# Substitutions in a nanobody directed at a GNAT-family N-acetylglutamate synthase

A loop tryptophan stands out among the charged and aromatic residues of this site on a GNAT-family N-acetylglutamate synthase from Cytophagales. The binder is a 125-residue nanobody (VHH).

Target sequence: MTRSSPTIRAYTPDDQPALLALLRRNTPRFFHVSEEQEYRTYLERHREEYFVVEADGAIVGAGGLNYFPDEQLARLSWDVVDPERHGQGIGHLLTSYRLERLRQRPEIRQVVVRTTQEVYRFYEKMGFTLVRTEHDFWAPGFDLYQMQRAL

Starting nanobody: EVQLVESGGGLVQPGGSLRLSCAASGFTFGLGVMAWFRQAPGKEREGVSGINTNSGSTYYADSVKGRFTISSDNAKNTVYLQMNSLRPEDTAVYYCARLSPESLNPFDIREVDYWGKGTLVTVSS

Modelled complex:
């Protein structure tokens, strides 16, 4: 019996190789090949709060928060889930955790996420509303689905 | 190594035109979202125009709409800014930039991944 309940913790730089590997397992279906360098740059230069989900001794998901307090806004950033764990609630756990964290920040009123045509329905189920699309925004074949919700 | 090299700056009279170029190298896959920023003496750097080179979408600051046109030549990895009807308040160092694709604001300076060294534009009689 090797199953364990998922837990969430803060990202540390030692996690980067595992997260890049996790993104590669989602490529090309959910990410274009060009996005690995973008993810590396995000983790090194633009990360503010970033969280990892651990289960069964491995990192199975990750995602973060970036803050825009002058606009009373936070962004869900770089959500990556192990494709073999899709449908097992890892994305829901990670999103619920971050929403609860944001509710404790009275200066933040809205949350935005930017995703693709393949993924946006998950965020609809989490209460986000589609507000903008743009064809090929991320890369050829990867459209922008920008979504927003109130807190 | 990523490099962004601007050219085309100079001295021009009010009402004149200039065309800036930004040659990019060191990117593995396309240019993504590219932008021009400018910084006048004593002022903060501000966004001028941007282009998503994948989608073709363009963005302009209100102060330059109708006067400036951004374009790209993806085969040459080059972005251009055509500046027409120049005014003295357009005097600044103009910087080419590559934005993080996650940037929500097309001119969010905090989300710039790479900067060029800049090219000076002076609009004066």

Numbering is sequential along each chain and follows no antibody scheme. Initially, the binder's CDR3 loop meets that tryptophan, Trp78, along with target Glu38, Arg75 and Arg114. CDR2 lies against the target stretch from Arg132 to Trp138, and CDR1 near target Ser34.

All structures and binding effects are computed, and none has been tested experimentally. Each step makes substitutions in the template, the best design up to that point, and is compared with it.

## 1. S57K/R98H

Modelling places S57K/R98H below the template. Binder Ser57 hydrogen-bonds to target Glu134, whereas lysine only rests against it and brings a positive charge near target Arg132. In CDR3, His98 reduces a salt bridge with target Glu38 to a hydrogen bond. Either electrostatic change could account for the decline.

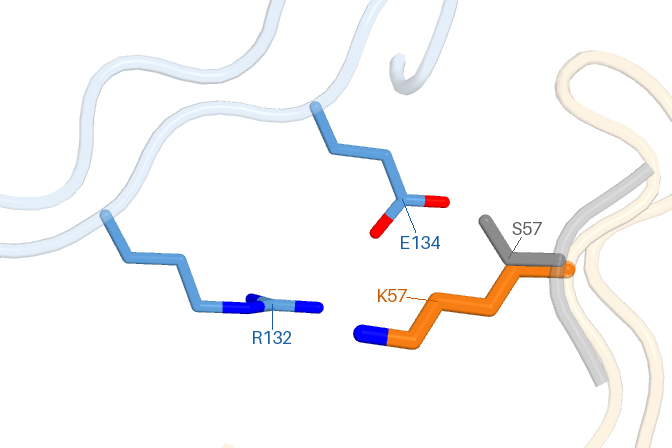
S57K beside target Arg132 and Glu134, with the old side chain in gray, the new one in orange and target residues in blue. In every panel, a dashed line is a polar contact in that particular model; the discussion ignores those that don't recur across predictions.

## 2. N54Q/Y59M

Predicted binding after N54Q/Y59M deteriorates sharply. Binder Asn54 hydrogen-bonds to the backbone of target Trp138, while glutamine, one methylene longer, lies against Ala139 and Pro140 instead. Met59 gives up the tyrosine's hydrogen bond to target Arg132 and finds no lasting partner. The loss of two polar CDR2 contacts is a plausible cause.

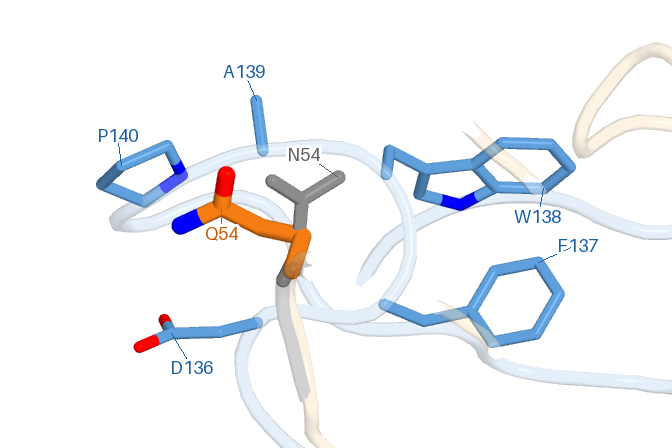
N54Q beside the target loop from Asp136 to Pro140.

## 3. F29L/D113Y

Introducing F29L/D113Y raises predicted affinity, and the variant becomes the template. Binder Asp113 hydrogen-bonds to target Arg45 and His46 but holds a negative charge close to Glu38. Tyrosine removes that charge and lays its ring against target Glu38, Thr41, Tyr42 and His46, while binder Pro101 and Glu102 gain contacts with target Trp78.

Leu29 loses the phenylalanine's contacts with target Val33 and Ser34, and binder Tyr59 loses its bond to target Arg132. Less repulsion and broader packing at position 113 are therefore the likelier source of the gain, although the substitutions are not tested separately.

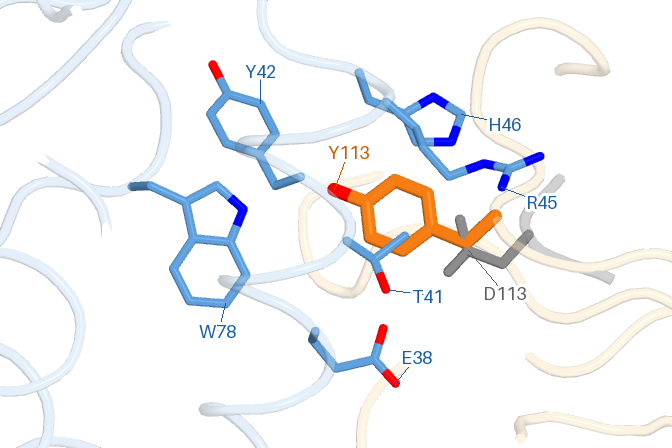
D113Y among target Glu38, Thr41, Tyr42, Arg45, His46 and Trp78.

## 4. L31V/S103W/E111I

Between L31V/S103W/E111I and the template, a large predicted advantage goes to the template. The shorter Val31 keeps target Ser34 but no longer reaches Glu35 or Trp138. Ile111 only grazes target Phe68 and Arg75, and cannot replace the glutamate's salt bridge to the latter. Trp103 keeps its backbone hydrogen bond to target Arg114 and adds packing on Arg114 and Phe137, which apparently fails to compensate.

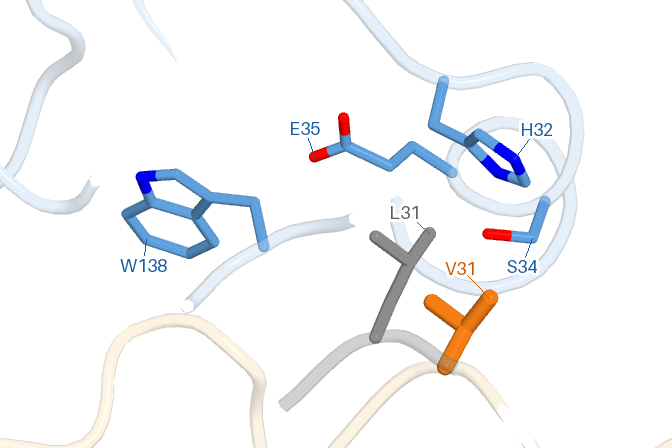
L31V near target His32, Ser34, Glu35 and Trp138.

## 5. L31F/Y113K

With L31F/Y113K, the nanobody is expected to bind far less tightly. It cannot be placed reliably on the target, so its new contacts are unknown. Phenylalanine may crowd the space that binder Leu31 occupies beside target Ser34, Glu35 and Trp138, and lysine removes the ring that covers target Glu38, Thr41, Tyr42 and His46.

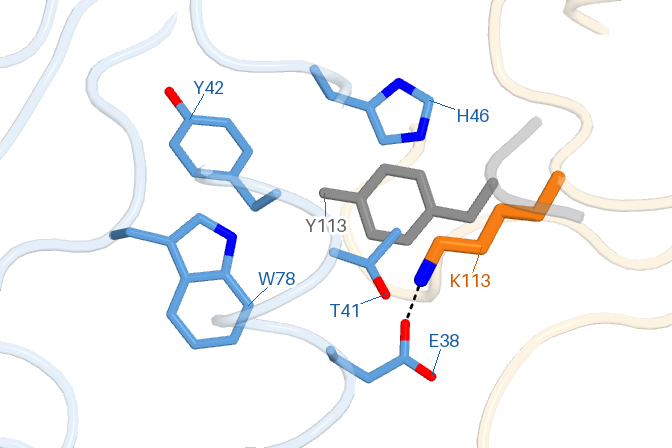
Y113K shown with target Glu38, Thr41, Tyr42, His46 and Trp78.

## 6. L31Q/S103H/R110Y

The prediction for L31Q/S103H/R110Y falls below that for the template. Polar Gln31 leaves the leucine's partners for target His32. His103 retains the backbone bond to target Arg114 and touches Phe137. Binder Arg110 lies against target Phe68 and pairs with Asp70, whereas tyrosine merely brushes His46. The cost cannot be assigned to any one substitution.

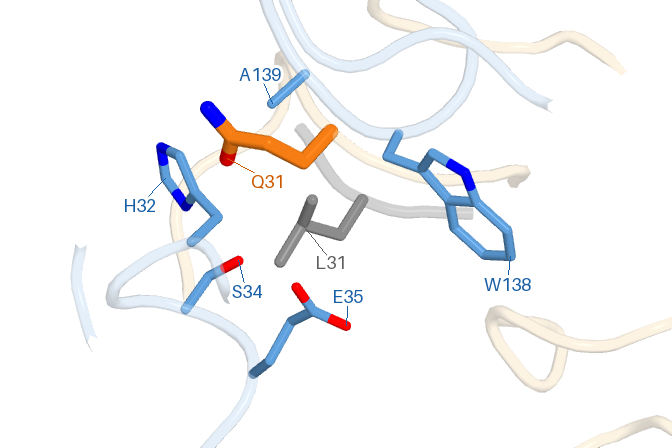
L31Q near target His32, Ser34, Glu35, Trp138 and Ala139.

## 7. G26A/L104R

Computed binding after G26A/L104R remains comparable, and the template is kept. Binder position 26 has no stable target contact with either residue. Arg104 preserves the leucine's packing on target Val112 and Arg114, exchanges Arg75 for Leu73, and forms a salt bridge with Glu71. Its aliphatic stem probably stands in for leucine, while the new bridge may be offset by binder Asp108 approaching the same target glutamate.

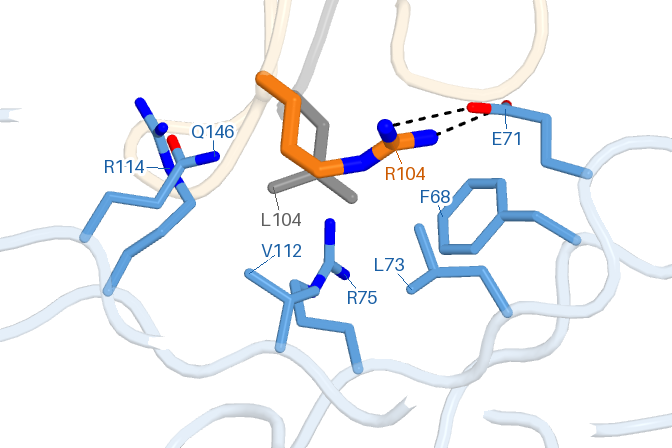
L104R among target Phe68, Glu71, Leu73, Arg75, Val112 and Arg114.

## 8. P101S/S103R/E111L

Introducing P101S/S103R/E111L greatly lowers predicted affinity. No dependable binding geometry emerges, leaving only the template's contacts as a guide. Serine removes the rigid proline ring that sits against target Glu38, Trp78 and Trp138. Leucine cannot form the salt bridge to target Arg75, and binder Arg103 would add positive charge near target Arg114.

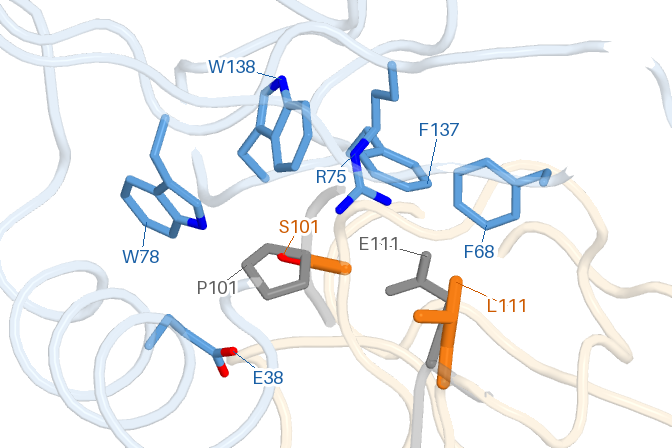
P101S and E111L shown with target Glu38, Phe68, Arg75, Trp78, Phe137 and Trp138.

## 9. P101Y/Y113R

The computed comparison of P101Y/Y113R with the template strongly favors the template. The variant's position on the target is again uncertain. Tyrosine may be too large for the proline's place beside target Trp78 and Trp138, while arginine at binder position 113 replaces an extensively packed ring with a flexible, charged chain.

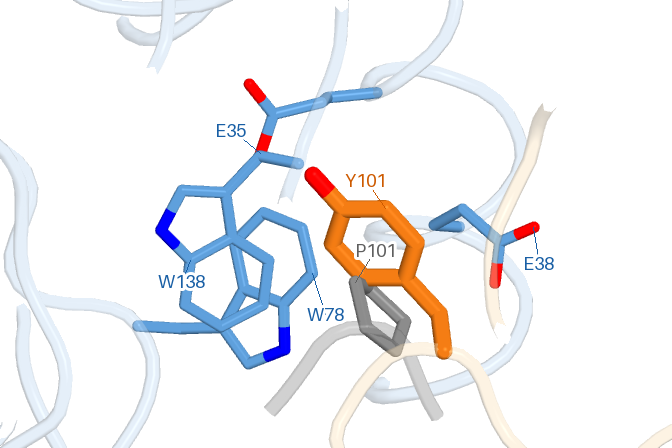
P101Y shown with target Glu35, Glu38, Trp78 and Trp138.

## 10. N54F/Y113R

With N54F/Y113R, the nanobody is predicted to bind less tightly. Phe54 lies along target Trp138, Ala139 and Pro140 but lacks the asparagine's hydrogen bond to the loop backbone. Of the tyrosine's target partners, Arg113 keeps only His46, and it forms no salt bridge with Glu38. The decline is milder than in step 9, which shares Y113R, suggesting that P101Y is less well tolerated than N54F.

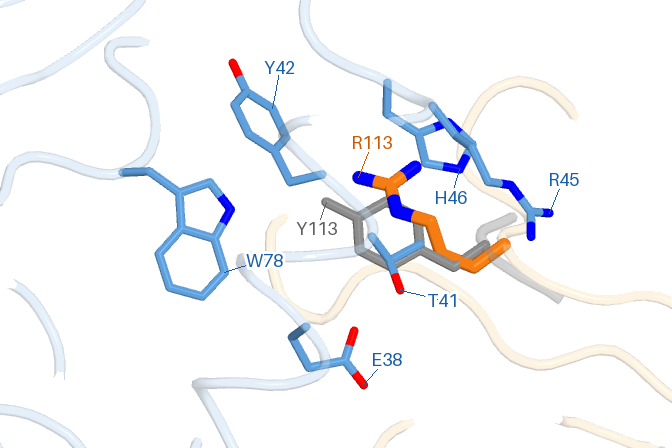
Y113R among target Glu38, Thr41, Tyr42, Arg45, His46 and Trp78.

## 11. F27K/S55R

Modelling ranks F27K/S55R below the template. Arg55 turns the serine's hydrogen bond with target Glu134 into a salt bridge, and binder position 27 has no persistent target contact before or after. These contacts do not explain the result. Losing Phe27 might disturb the shape of CDR1, which an aromatic residue here often supports.

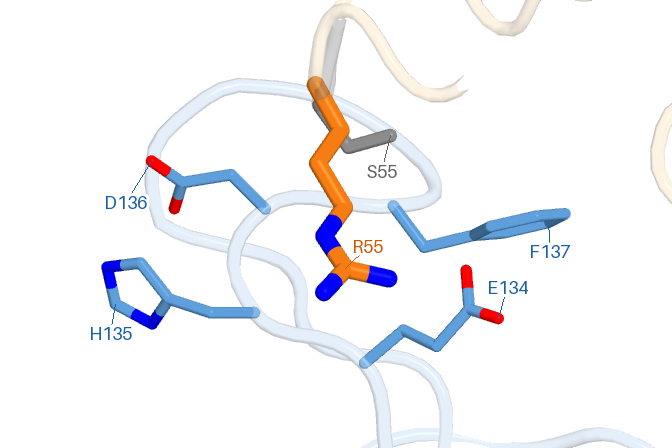
S55R beside target Glu134, His135, Asp136 and Phe137.

## 12. T28Y/L99I/S103A

Predicted binding after T28Y/L99I/S103A improves, and all three substitutions enter the template. Tyr28 gains only a glancing contact with target Ser34, and Ile99, like the leucine, has no steady partner. Ala103 keeps the hydrogen bond to target Arg114, which uses the binder backbone and needs no serine hydroxyl. Elsewhere, binder Val33 now meets target Phe137. The direct contacts explain little, so a subtle adjustment of the loops may be responsible.

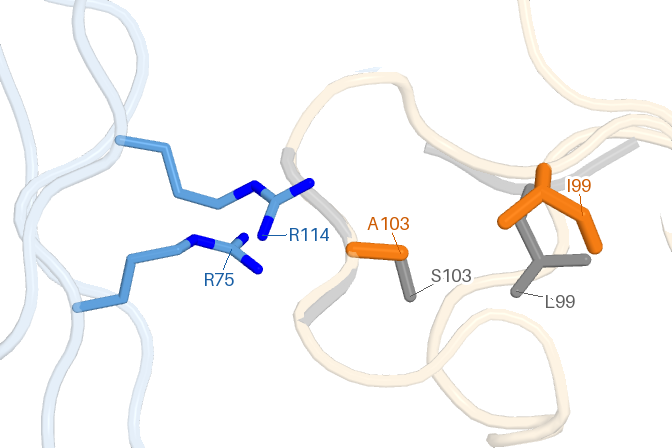
S103A and L99I shown with target Arg75 and Arg114.

## 13. Y28N/E102R/L104P

Set against the template, Y28N/E102R/L104P is at a large predicted disadvantage. Binder Glu102 forms a salt bridge with target Arg75 and a hydrogen bond to the Trp78 backbone. Arginine loses both, although it pairs with target Glu35. Pro104 shifts from target Arg75, Val112 and Arg114 to Phe68 and Leu73, and proline also restricts the backbone. Binder position 28 remains peripheral, so the CDR3 changes are the likelier cause.

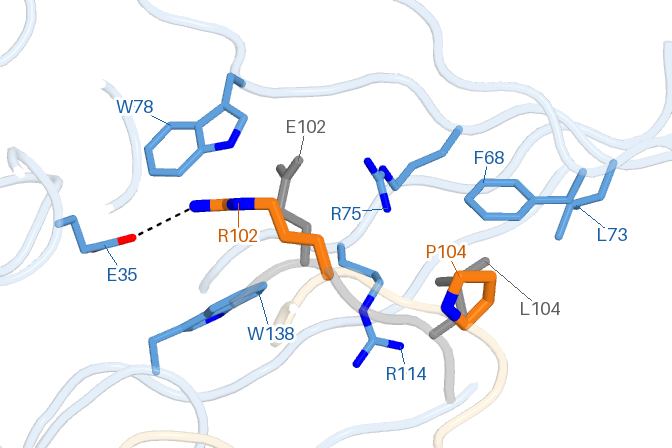
E102R and L104P among target Glu35, Phe68, Leu73, Arg75, Trp78 and Arg114.

## 14. L29F/V33L

With L29F/V33L, weaker binding is expected. Restoring binder Phe29 does not restore the contacts it makes in the starting design. Leu33, despite being larger than valine, loses the packing on target Phe137. The compact, β-branched valine may fit better, although this pair does not isolate its effect.

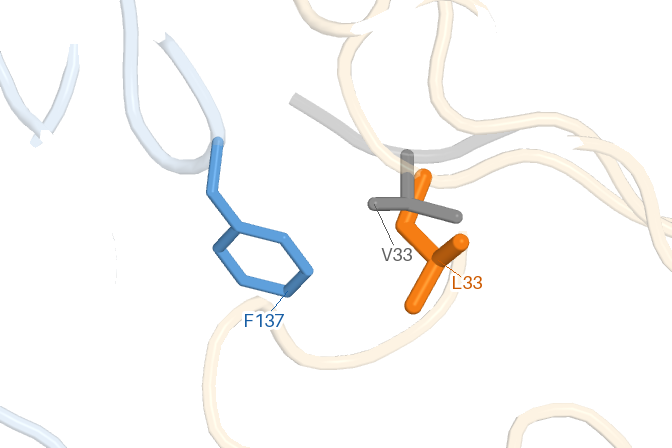
V33L beside target Phe137.

## 15. G26N/R110Y

Modelling places G26N/R110Y above the template, and both substitutions are carried forward. Binder Gly26 only skims target Gln37, whereas Asn26 hydrogen-bonds to it through the binder backbone. Tyr110 gives up the arginine's contacts with target Phe68 and Asp70 and scarcely reaches His46.

Other binder residues gain, however: Phe27 meets target Ser34, Leu104 regains target Phe68, and the Val112 backbone bonds to target His46. Both loops may be settling more favorably. R110Y also appears in step 6, so that decline may stem from its companions or from the different template.

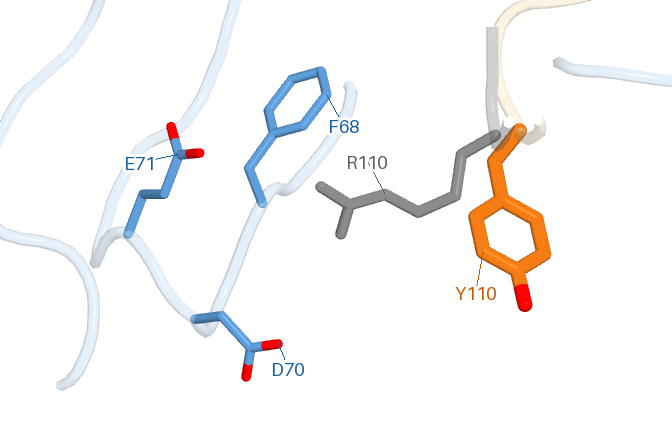
R110Y shown with target Phe68, Asp70 and Glu71.

## 16. E111A/Y113L

Computed binding after E111A/Y113L deteriorates severely, and no trustworthy complex is obtained. Alanine cannot reproduce the salt bridge from binder Glu111 to target Arg75. Leucine lacks both the flat ring of binder Tyr113 and its hydroxyl, and in this template the tyrosine also hydrogen-bonds to target Trp78. The variant probably loses two anchors at once.

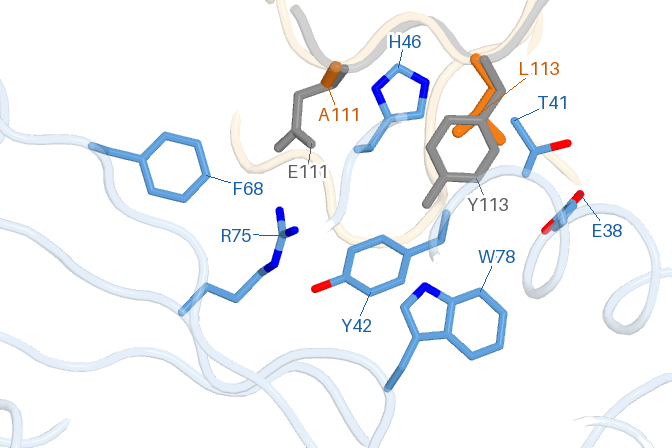
Y113L and E111A shown with target Glu38, Tyr42, His46, Phe68, Arg75 and Trp78.

## 17. R98K/L104M/Y113F

Introducing R98K/L104M/Y113F lowers predicted affinity. Lys98 preserves the salt bridge to target Glu38, and Met104 exchanges target Arg75 for Leu73 while keeping the leucine's other partners. Phe113 retains the ring packing but loses the hydrogen bond to target Trp78. The missing hydroxyl is one plausible cause, but the other substitutions or shifts in CDR1, including lost contacts with target Ser34 and Phe137, may contribute.

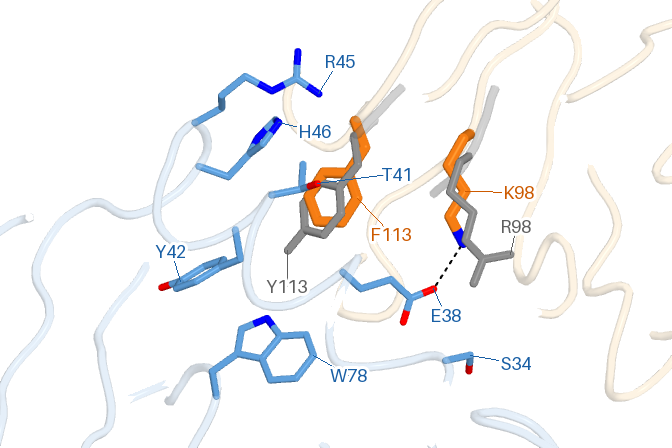
Y113F and R98K among target Glu38, Thr41, Tyr42, Arg45, His46 and Trp78.

## Final design and target preferences

The best design is the template from step 15. It carries G26N/T28Y/F29L/L99I/S103A/R110Y/D113Y, has a confidently modelled interface, and is predicted to bind far better than the starting nanobody.

Final sequence: EVQLVESGGGLVQPGGSLRLSCAASNFYLGLGVMAWFRQAPGKEREGVSGINTNSGSTYYADSVKGRFTISSDNAKNTVYLQMNSLRPEDTAVYYCARISPEALNPFDIYEVYYWGKGTLVTVSS

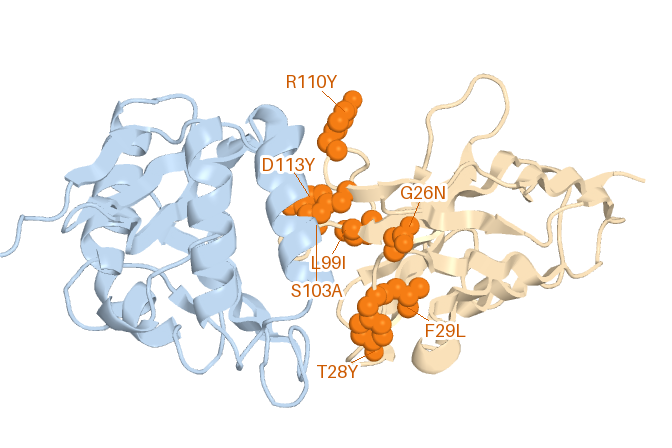
The final complex, with the target in pale blue, the binder in pale orange and side chains that differ from the start as orange spheres.

Every step combines substitutions, so preferences at single positions are inferences. The predictions favor an interface carried by CDR3. Tyrosine at binder position 113 covers target Glu38, Thr41, Tyr42 and His46 and hydrogen-bonds to Trp78. Glutamates at binder positions 102 and 111 pair with target Arg75, and binder Arg98 pairs with target Glu38. The loop also does best with proline at 101 against target Trp78, a small residue at 103, and leucine at 104 against target Val112 and Arg114, although arginine appears tolerated at 104.

In CDR2, the predictions favor neutral hydrogen-bonding side chains: Asn52 and Asn54 for the target loop backbone, and Ser57 and Tyr59 for target Glu134. In CDR1, they favor keeping Leu31 and Val33, and adding Asn26 together with Tyr110 in CDR3.

The predictions argue against removing the acidic partners of target Arg75, replacing binder Pro101 or Tyr113, enlarging binder residue 103, or adding positive charge to CDR2. A new salt bridge or a larger contact surface offers little predicted benefit when established contacts are lost alongside it.